# Mutating a nanobody against a Sphingomonas toxin

The target is a toxin, or possibly one domain of it, from an unclassified Sphingomonas.

Target sequence: MSLELKFAKRAEDDLQQIWRYSAIEWGVEQADAYITGMRARCMLLCDNPALGPERFYGRRALRRWPAGSHILYYRIEGRRVRVVRILHSAMDPRRHLS

Starting nanobody (VHH): QVQLVESGGGLVQSGDSLRLSCTASGRDFSSFAMGWYRQAPGKRRELVADISSTGSTVYADSVKGRFTISRDNTKDTVYLQMNSLKPEDTAVYYCNARRLALYLDYWGKGTQVTVSS

Backbone model:
């Protein structure tokens, strides 16, 4: 049974920033395709929530899973997968997960 | 359930200014990223300017320094101030409201801007 997908407000902002950067650099069509691929990764996690290994960032426990050049940071909340942040794979998560 | 109505287009001469407005009807305007796009005949629709729900802006290189996007959440309106217009700016300009996390993507019908030399 697939879980529901939810984005935290900061993750919604992350999505918009990723789209904006992609649209300026490569055009709207490429940006849309990238976001579509990223959302497909989120749906995979809704089908298989434990795929991403759990890690601690301070006192926060989050799972992580790659999506393109980004990492989805999420947790399982009952029947939901909540994406908390979406950070570029080169970023230090400890500096950006507060 | 969001409708977008653009206004302010018209015929002007090179070097003139125009201000486009886009008024949203519906709810939750302040939660949307708003954007202006343009499409010239025979060309693909391109992003001109985008303003996030928190006010952060980006611009296409071709309009930086000449165009300014702004929003007024009390009037559910986004603006595009277009200064130093060039014939190359001739296009239909479209307003867009977007929330990517919710798959919400709304478009206006467009307003024509024509810049004569």
């Amino acid at each position: 049974m697939s879980l529901e997908l939810k984005f935290a407000k900061r993750a919604e902002d992350d999505l918009q920033q990723i789209w904006r950067y992609s649209a300026i650099e490569w055009g709207v069509e490429q940006a849309d395709a990238y976001i579509t691929g990223m959302r497909a990764r989120c749906m995979l996690l809704c089908d298989n929530p434990a795929l991403g290994p759990e890690r601690f960032y301070g006192r926060r426990a989050l799972r992580r899973w790659p999506a393109g050049s980004h990492i989805l940071y999420y947790r399982i909340e009952g029947r939901r997968v909540r994406v908390v942040r979406i950070l570029h794979s080169a970023m230090d998560p400890r500096r950006h997960l507060s | 359930q969001v409708q977008l109505v653009e206004s302010g287009g018209g015929l002007v001469q090179s070097g003139d200014s125009l201000r486009l407005s886009c008024t949203a009807s519906g709810r939750d305007f302040s939660s949307f990223a708003m954007g202006w796009y343009r499409q010239a005949p025979g060309k693909r629709r391109e992003l001109v300017a985008d303003i996030s729900s928190t006010g952060s802006t980006v611009y296409a290189d071709s309009v930086k320094g000449r165009f300014t996007i702004s929003r007024d959440n009390t009037k559910d309106t986004v603006y595009l101030q277009m200064n130093s217009l060039k014939p190359e700016d001739t296009a239909v300009y479209y307003c867009n409201a977007r929330r990517l996390a919710l798959y919400l993507d709304y478009w206006g019908k467009g307003t024509q801007v024509t810049v004569s030399s």

The nanobody sits against a mostly helical face of the toxin. Its CDR3 reaches target Phe7, Glu12, Leu15, Gln16, Trp19, Asp32 and Arg39, while CDR2 gathers around target Arg20. Framework residues Tyr37 and Leu47 cover target Trp19, Ile24 and Val28 between them.

Every structure and binding effect described here is predicted by computation, not measured. Numbering runs sequentially along each chain, with no antibody scheme, and mutations are always in the nanobody. Each mutant is compared with the parent sequence, meaning the best design up to that point.

## Y59F

Tyr59, in CDR2, only grazes target Ile24. Removing its hydroxyl leaves computed binding about level. Phe59 is just as peripheral, which suggests the hydroxyl does little at the interface. The parent sequence keeps Tyr59.

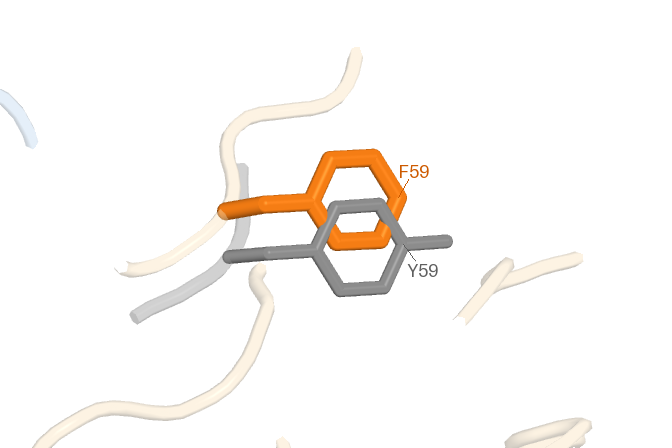
Y59F, with the old side chain gray and the new one orange; target residues are blue in the close-ups, but none is near enough to appear here. These views use one predicted model apiece and draw its polar contacts as dashes; only those that persist from model to model count as bonds in the text.

## D50N/A101S

Asp50, in CDR2, lies against target Arg20, forms a salt bridge with it and hydrogen-bonds to target Gln16. Ala101, in CDR3, touches target Phe7 and Glu12, and its backbone bonds to target Arg39.

This mutant comes out behind in the prediction and is dropped. Ser101 keeps the alanine's contacts and adds a hydrogen bond to Glu12. Asn50, however, only rests against target Trp19, and the nanobody's Ser56 and Thr57 each lose a hydrogen bond to Arg20. Weakened pairing with that arginine is a plausible cause, though the two mutations are not separated.

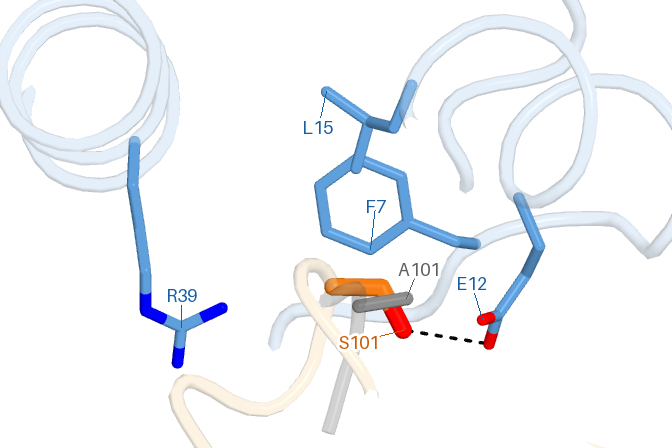
A101S with target Phe7, Glu12, Leu15 and Arg39.

## D50L

Leucine replaces the aspartate that pairs with target Arg20 and Gln16. The predicted effect is strongly negative, and no reliable binding pose emerges. Leucine branches much as aspartate does but offers neither charge nor hydrogen bonds, so it probably leaves these polar groups without a partner. Asp50 stays.

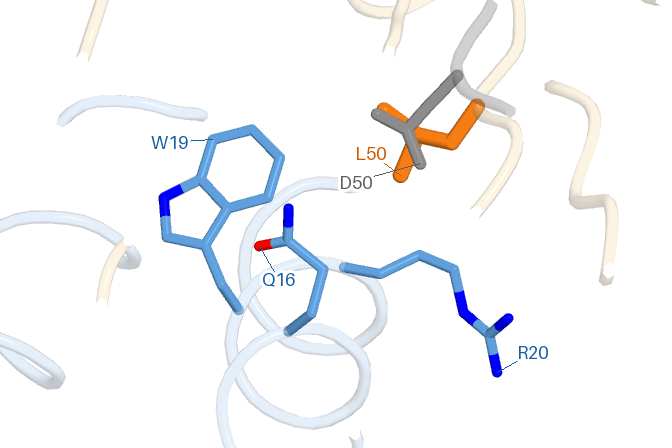
D50L with target Gln16, Trp19 and Arg20.

## R98E

Arg98, in CDR3, lies along target Trp19 and makes a salt bridge with target Asp32. With glutamate here, computed binding goes down sharply and the complex cannot be placed with confidence. The reversed charge would be expected to repel Asp32, and glutamate also lacks the flat, cationic group that suits a tryptophan ring. The mutation is discarded.

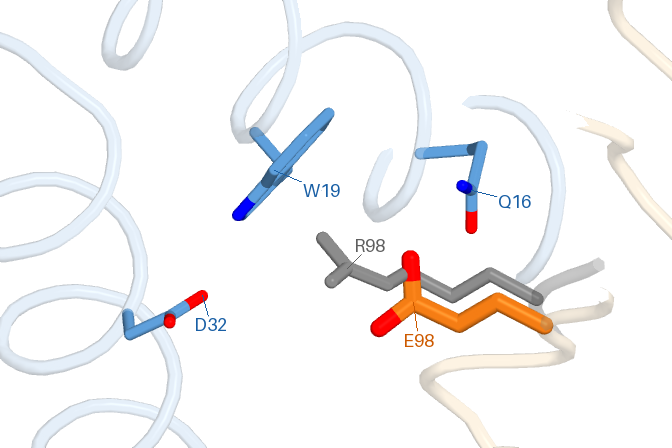
R98E with target Gln16, Trp19 and Asp32.

## D50K

This mutation puts a positive charge on the residue that bonds to target Gln16 and Arg20. The mutant falls far behind in the prediction, without a dependable pose. Lysine would face a like charge on Arg20, but since neutral leucine also fares badly, losing the carboxylate may be enough to explain it. The parent sequence is unchanged.

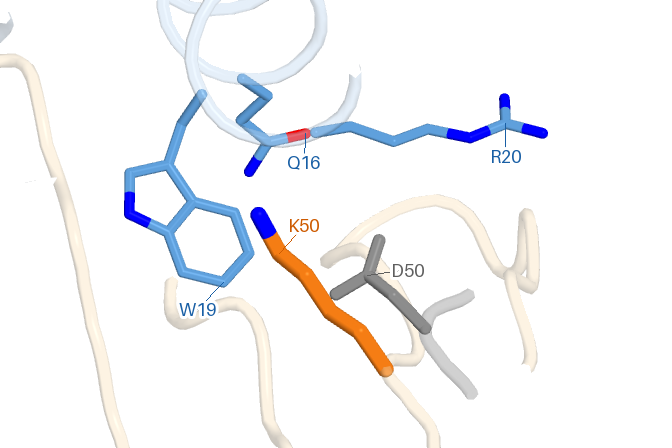
D50K with target Gln16, Trp19 and Arg20.

## F32Y/V58I

Phe32, in CDR1, has no consistent contact with the toxin, while Val58, in CDR2, rests on target Arg20 and Ile24. Together the mutations have a roughly neutral predicted effect. Tyr32 remains out of contact, Ile58 covers the same residues as valine, and the nanobody's Ser56 loses a hydrogen bond to Arg20. These conservative swaps seem to be tolerated, but neither is kept.

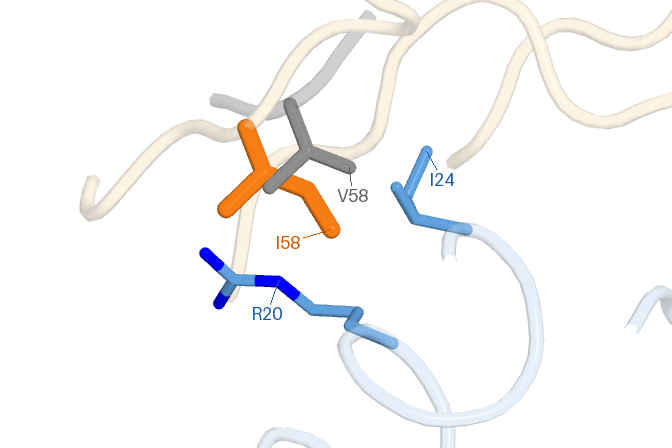
V58I with target Arg20 and Ile24.

## R98L

Leucine takes the place of the arginine spanning target Trp19 and Asp32. Computed binding drops steeply, and the model finds no convincing pose. Leucine could in principle sit against a tryptophan, so hydrophobic contact alone appears insufficient. The site probably needs arginine's reach, charge or hydrogen bonding, and Arg98 is retained.

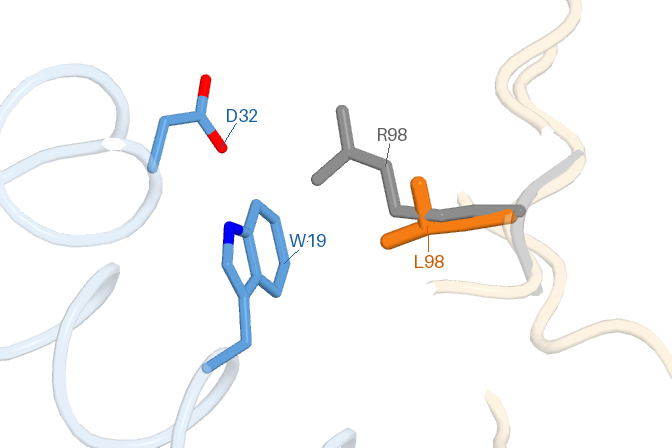
R98L with target Trp19 and Asp32.

## V58F/Y103L

Val58 touches target Arg20 and Ile24. Tyr103, in CDR3, leans on target Arg39 and hydrogen-bonds to it. The pair comes out ahead in the prediction and becomes the parent sequence.

Phe58 sets a broader surface against the same residues, while Leu103 gives up the hydrogen bond and nestles against target Thr36 and Arg39. Elsewhere, nanobody Leu100 reaches target Ile35 and Thr54 bonds to target Asp13, although the salt bridge from nanobody Arg44 to target Glu29 is among the contacts lost. Better nonpolar fit may account for the gain, but neither mutation can be credited individually.

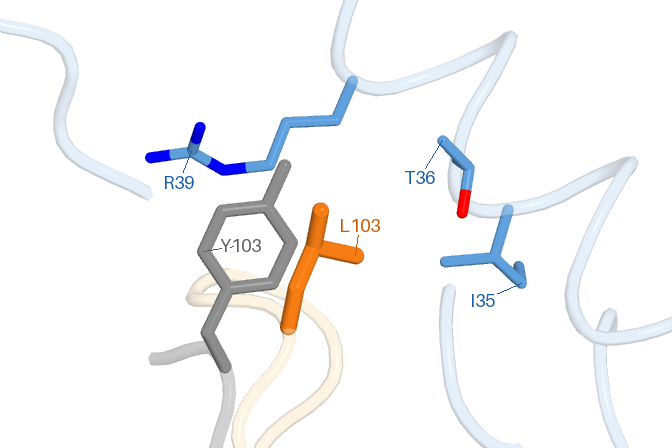
Y103L with target Ile35, Thr36 and Arg39.

## D50S/L100I

Asp50 still pairs with target Gln16 and Arg20, and Leu100, in CDR3, fits among target Leu15, Trp19 and Ile35. Changing both has a large negative effect in the prediction, leaving no trustworthy pose. Serine removes the carboxylate, as the earlier mutations at 50 do. Isoleucine, which branches nearer the backbone, could also fit poorly, but its share is unknown. Neither is carried forward.

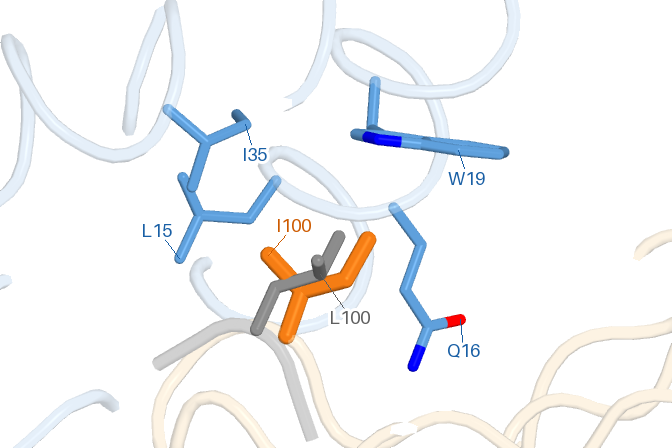
L100I with target Leu15, Gln16, Trp19 and Ile35.

## A101L

Ala101 sits against target Phe7 and Glu12, with its backbone bonded to target Arg39. When it grows to leucine, computed binding goes down. Leu101 keeps those contacts and adds target Leu15, but the nanobody loses the salt bridge from Arg99 to target Glu12 and the bond from Thr54 to target Asp13. The extra bulk may nudge the binder out of its preferred seating, so even with new framework contacts the mutant is set aside.

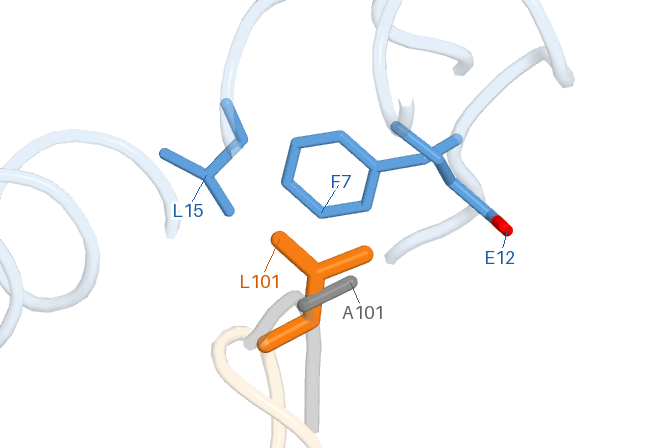
A101L with target Phe7, Glu12 and Leu15.

## F58Q

Phe58 covers target Arg20 and Ile24. The predicted effect of glutamine here is negative. Gln58 stays against Arg20 but loses Ile24, which valine, isoleucine and phenylalanine all touch. That points to a preference for a hydrophobic side chain, and Phe58 remains.

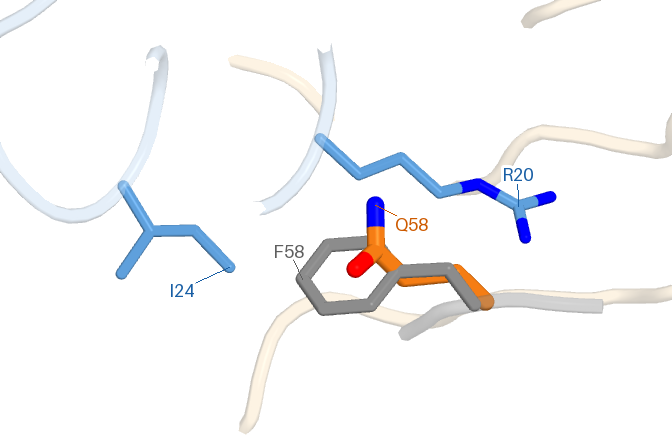
F58Q with target Arg20 and Ile24.

## L100F

Leu100 occupies the patch formed by target Leu15, Trp19 and Ile35. With phenylalanine, the mutant is about even with the parent sequence in the prediction. Phe100 keeps those neighbors and adds target Gln16, while nanobody Asp50 loses its hydrogen bond to that glutamine. The patch apparently has room for a ring without rewarding it, so Leu100 stays.

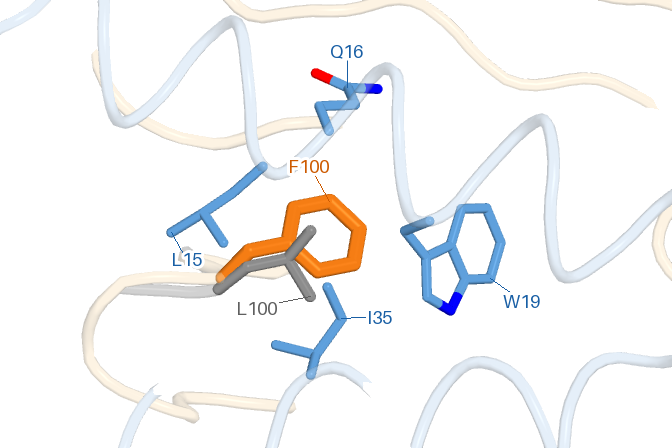
L100F with target Leu15, Gln16, Trp19 and Ile35.

## R98H/L100F

In the current parent sequence, Arg98 lies against target Trp19 without its earlier salt bridge, and Leu100 touches target Leu15, Trp19 and Ile35. Computed binding goes down a long way, and the mutant is dropped.

His98 still meets Trp19, but Phe100 misses Ile35, and CDR2 loses hydrogen bonds to target Asp13, Gln16 and Arg20. Because L100F alone is neutral, the damage likely comes from R98H, at least in this combination. Histidine is shorter than arginine and mostly uncharged, so merely touching the tryptophan seems not to be enough.

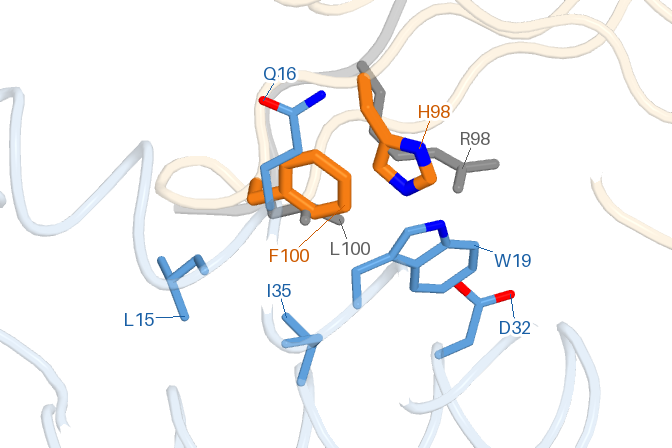
R98H/L100F with target Leu15, Gln16, Trp19, Asp32 and Ile35.

## D50Y/T54E

Both positions are in CDR2, where Asp50 engages target Gln16 and Arg20 and Thr54 hydrogen-bonds to target Asp13. The prediction puts this mutant far behind, with no credible pose. Tyrosine replaces the acid with a bulky ring, and glutamate brings a negative charge near Asp13. Either could be responsible, and neither is kept.

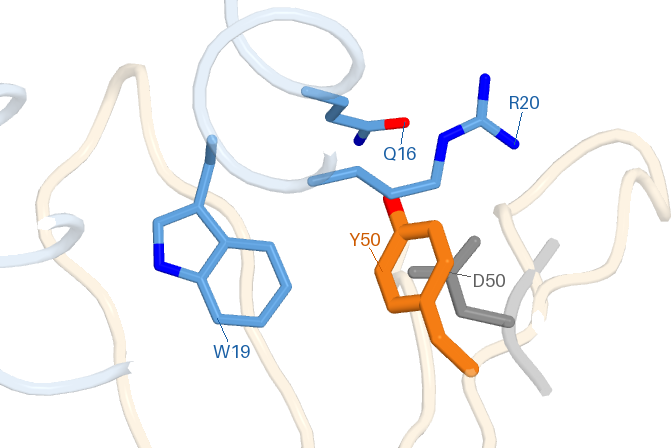
D50Y with target Gln16, Trp19 and Arg20.

## R99Y

Arg99, in CDR3, forms a salt bridge with target Glu12. The predicted effect of tyrosine is positive, and it joins the parent sequence.

Tyr99 lies against Glu12, and the backbone of nanobody Leu100 now hydrogen-bonds to that glutamate. Nanobody Ala33 and Ser53 gain contacts with target Gln16, while Asp50 loses its bond there. A flexible salt bridge can be worth little in water, and the ring may help the loop settle with its backbone facing Glu12.

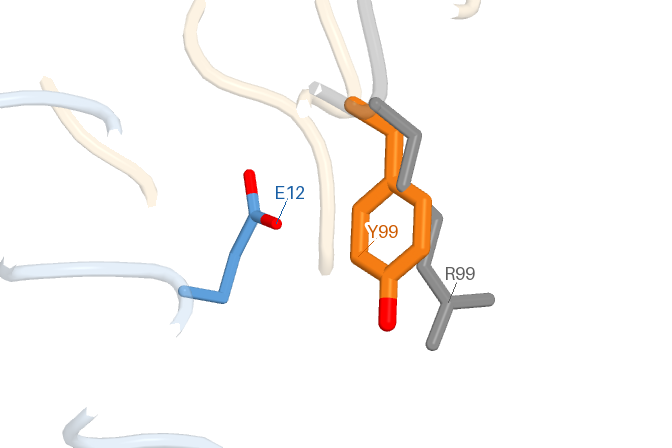
R99Y with target Glu12.

## D105H

Asp105, in CDR3, makes no lasting contact with the toxin. With histidine, computed binding goes up, and the mutation is kept.

His105 rests against target Trp19 and hydrogen-bonds to target Asp32. The pose shifts, bringing framework Tyr37 onto Trp19 and Leu47 onto target Arg20 and Ile24, at the cost of hydrogen bonds from nanobody Ser53, Thr54 and Ser56. Histidine probably suits this spot because it offers both a ring and a hydrogen-bond donor, while removing a negative charge near Asp32.

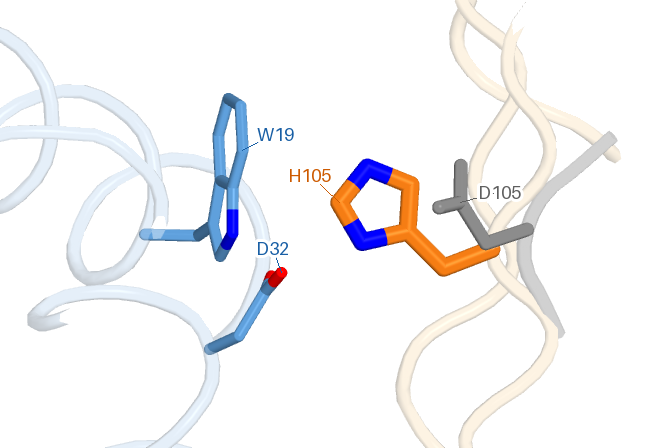
D105H with target Trp19 and Asp32.

## The resulting design

The best design overall carries V58F/R99Y/Y103L/D105H. It comes out far ahead of the starting nanobody in the prediction, with a confidently modelled interface.

Final sequence: QVQLVESGGGLVQSGDSLRLSCTASGRDFSSFAMGWYRQAPGKRRELVADISSTGSTFYADSVKGRFTISRDNTKDTVYLQMNSLKPEDTAVYYCNARYLALLLHYWGKGTQVTVSS

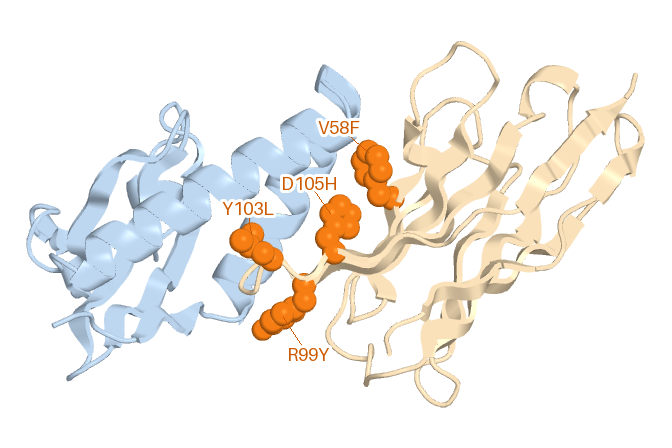
The whole final complex, with the target pale blue, the nanobody pale orange and the side chains that differ from the start as orange spheres.

## What this target wants from a binder

The predictions favor keeping nanobody Asp50, which pairs with target Arg20, and Arg98, which ends up against target Trp19 and hydrogen-bonded to Gln16. Every mutant that replaces either one falls behind, usually by a lot.

Around them, the predictions favor hydrophobic coverage. Position 58 suits a nonpolar side chain over target Arg20 and Ile24, and position 100 takes leucine or phenylalanine against target Leu15, Trp19 and Ile35. Leu103 fits beside target Ile35 and Arg39, though its benefit is seen only together with Phe58. Tyrosine is preferred to arginine at 99, next to target Glu12, and histidine to aspartate at 105, beside target Trp19 and Asp32.

The modelling argues against a polar residue like glutamine at 58 and against extra bulk at 101, where alanine sits by target Phe7 and bonds through its backbone to target Glu12 and Arg39. Conservative changes at the outlying nanobody positions 32 and 59 offer no apparent predicted gain.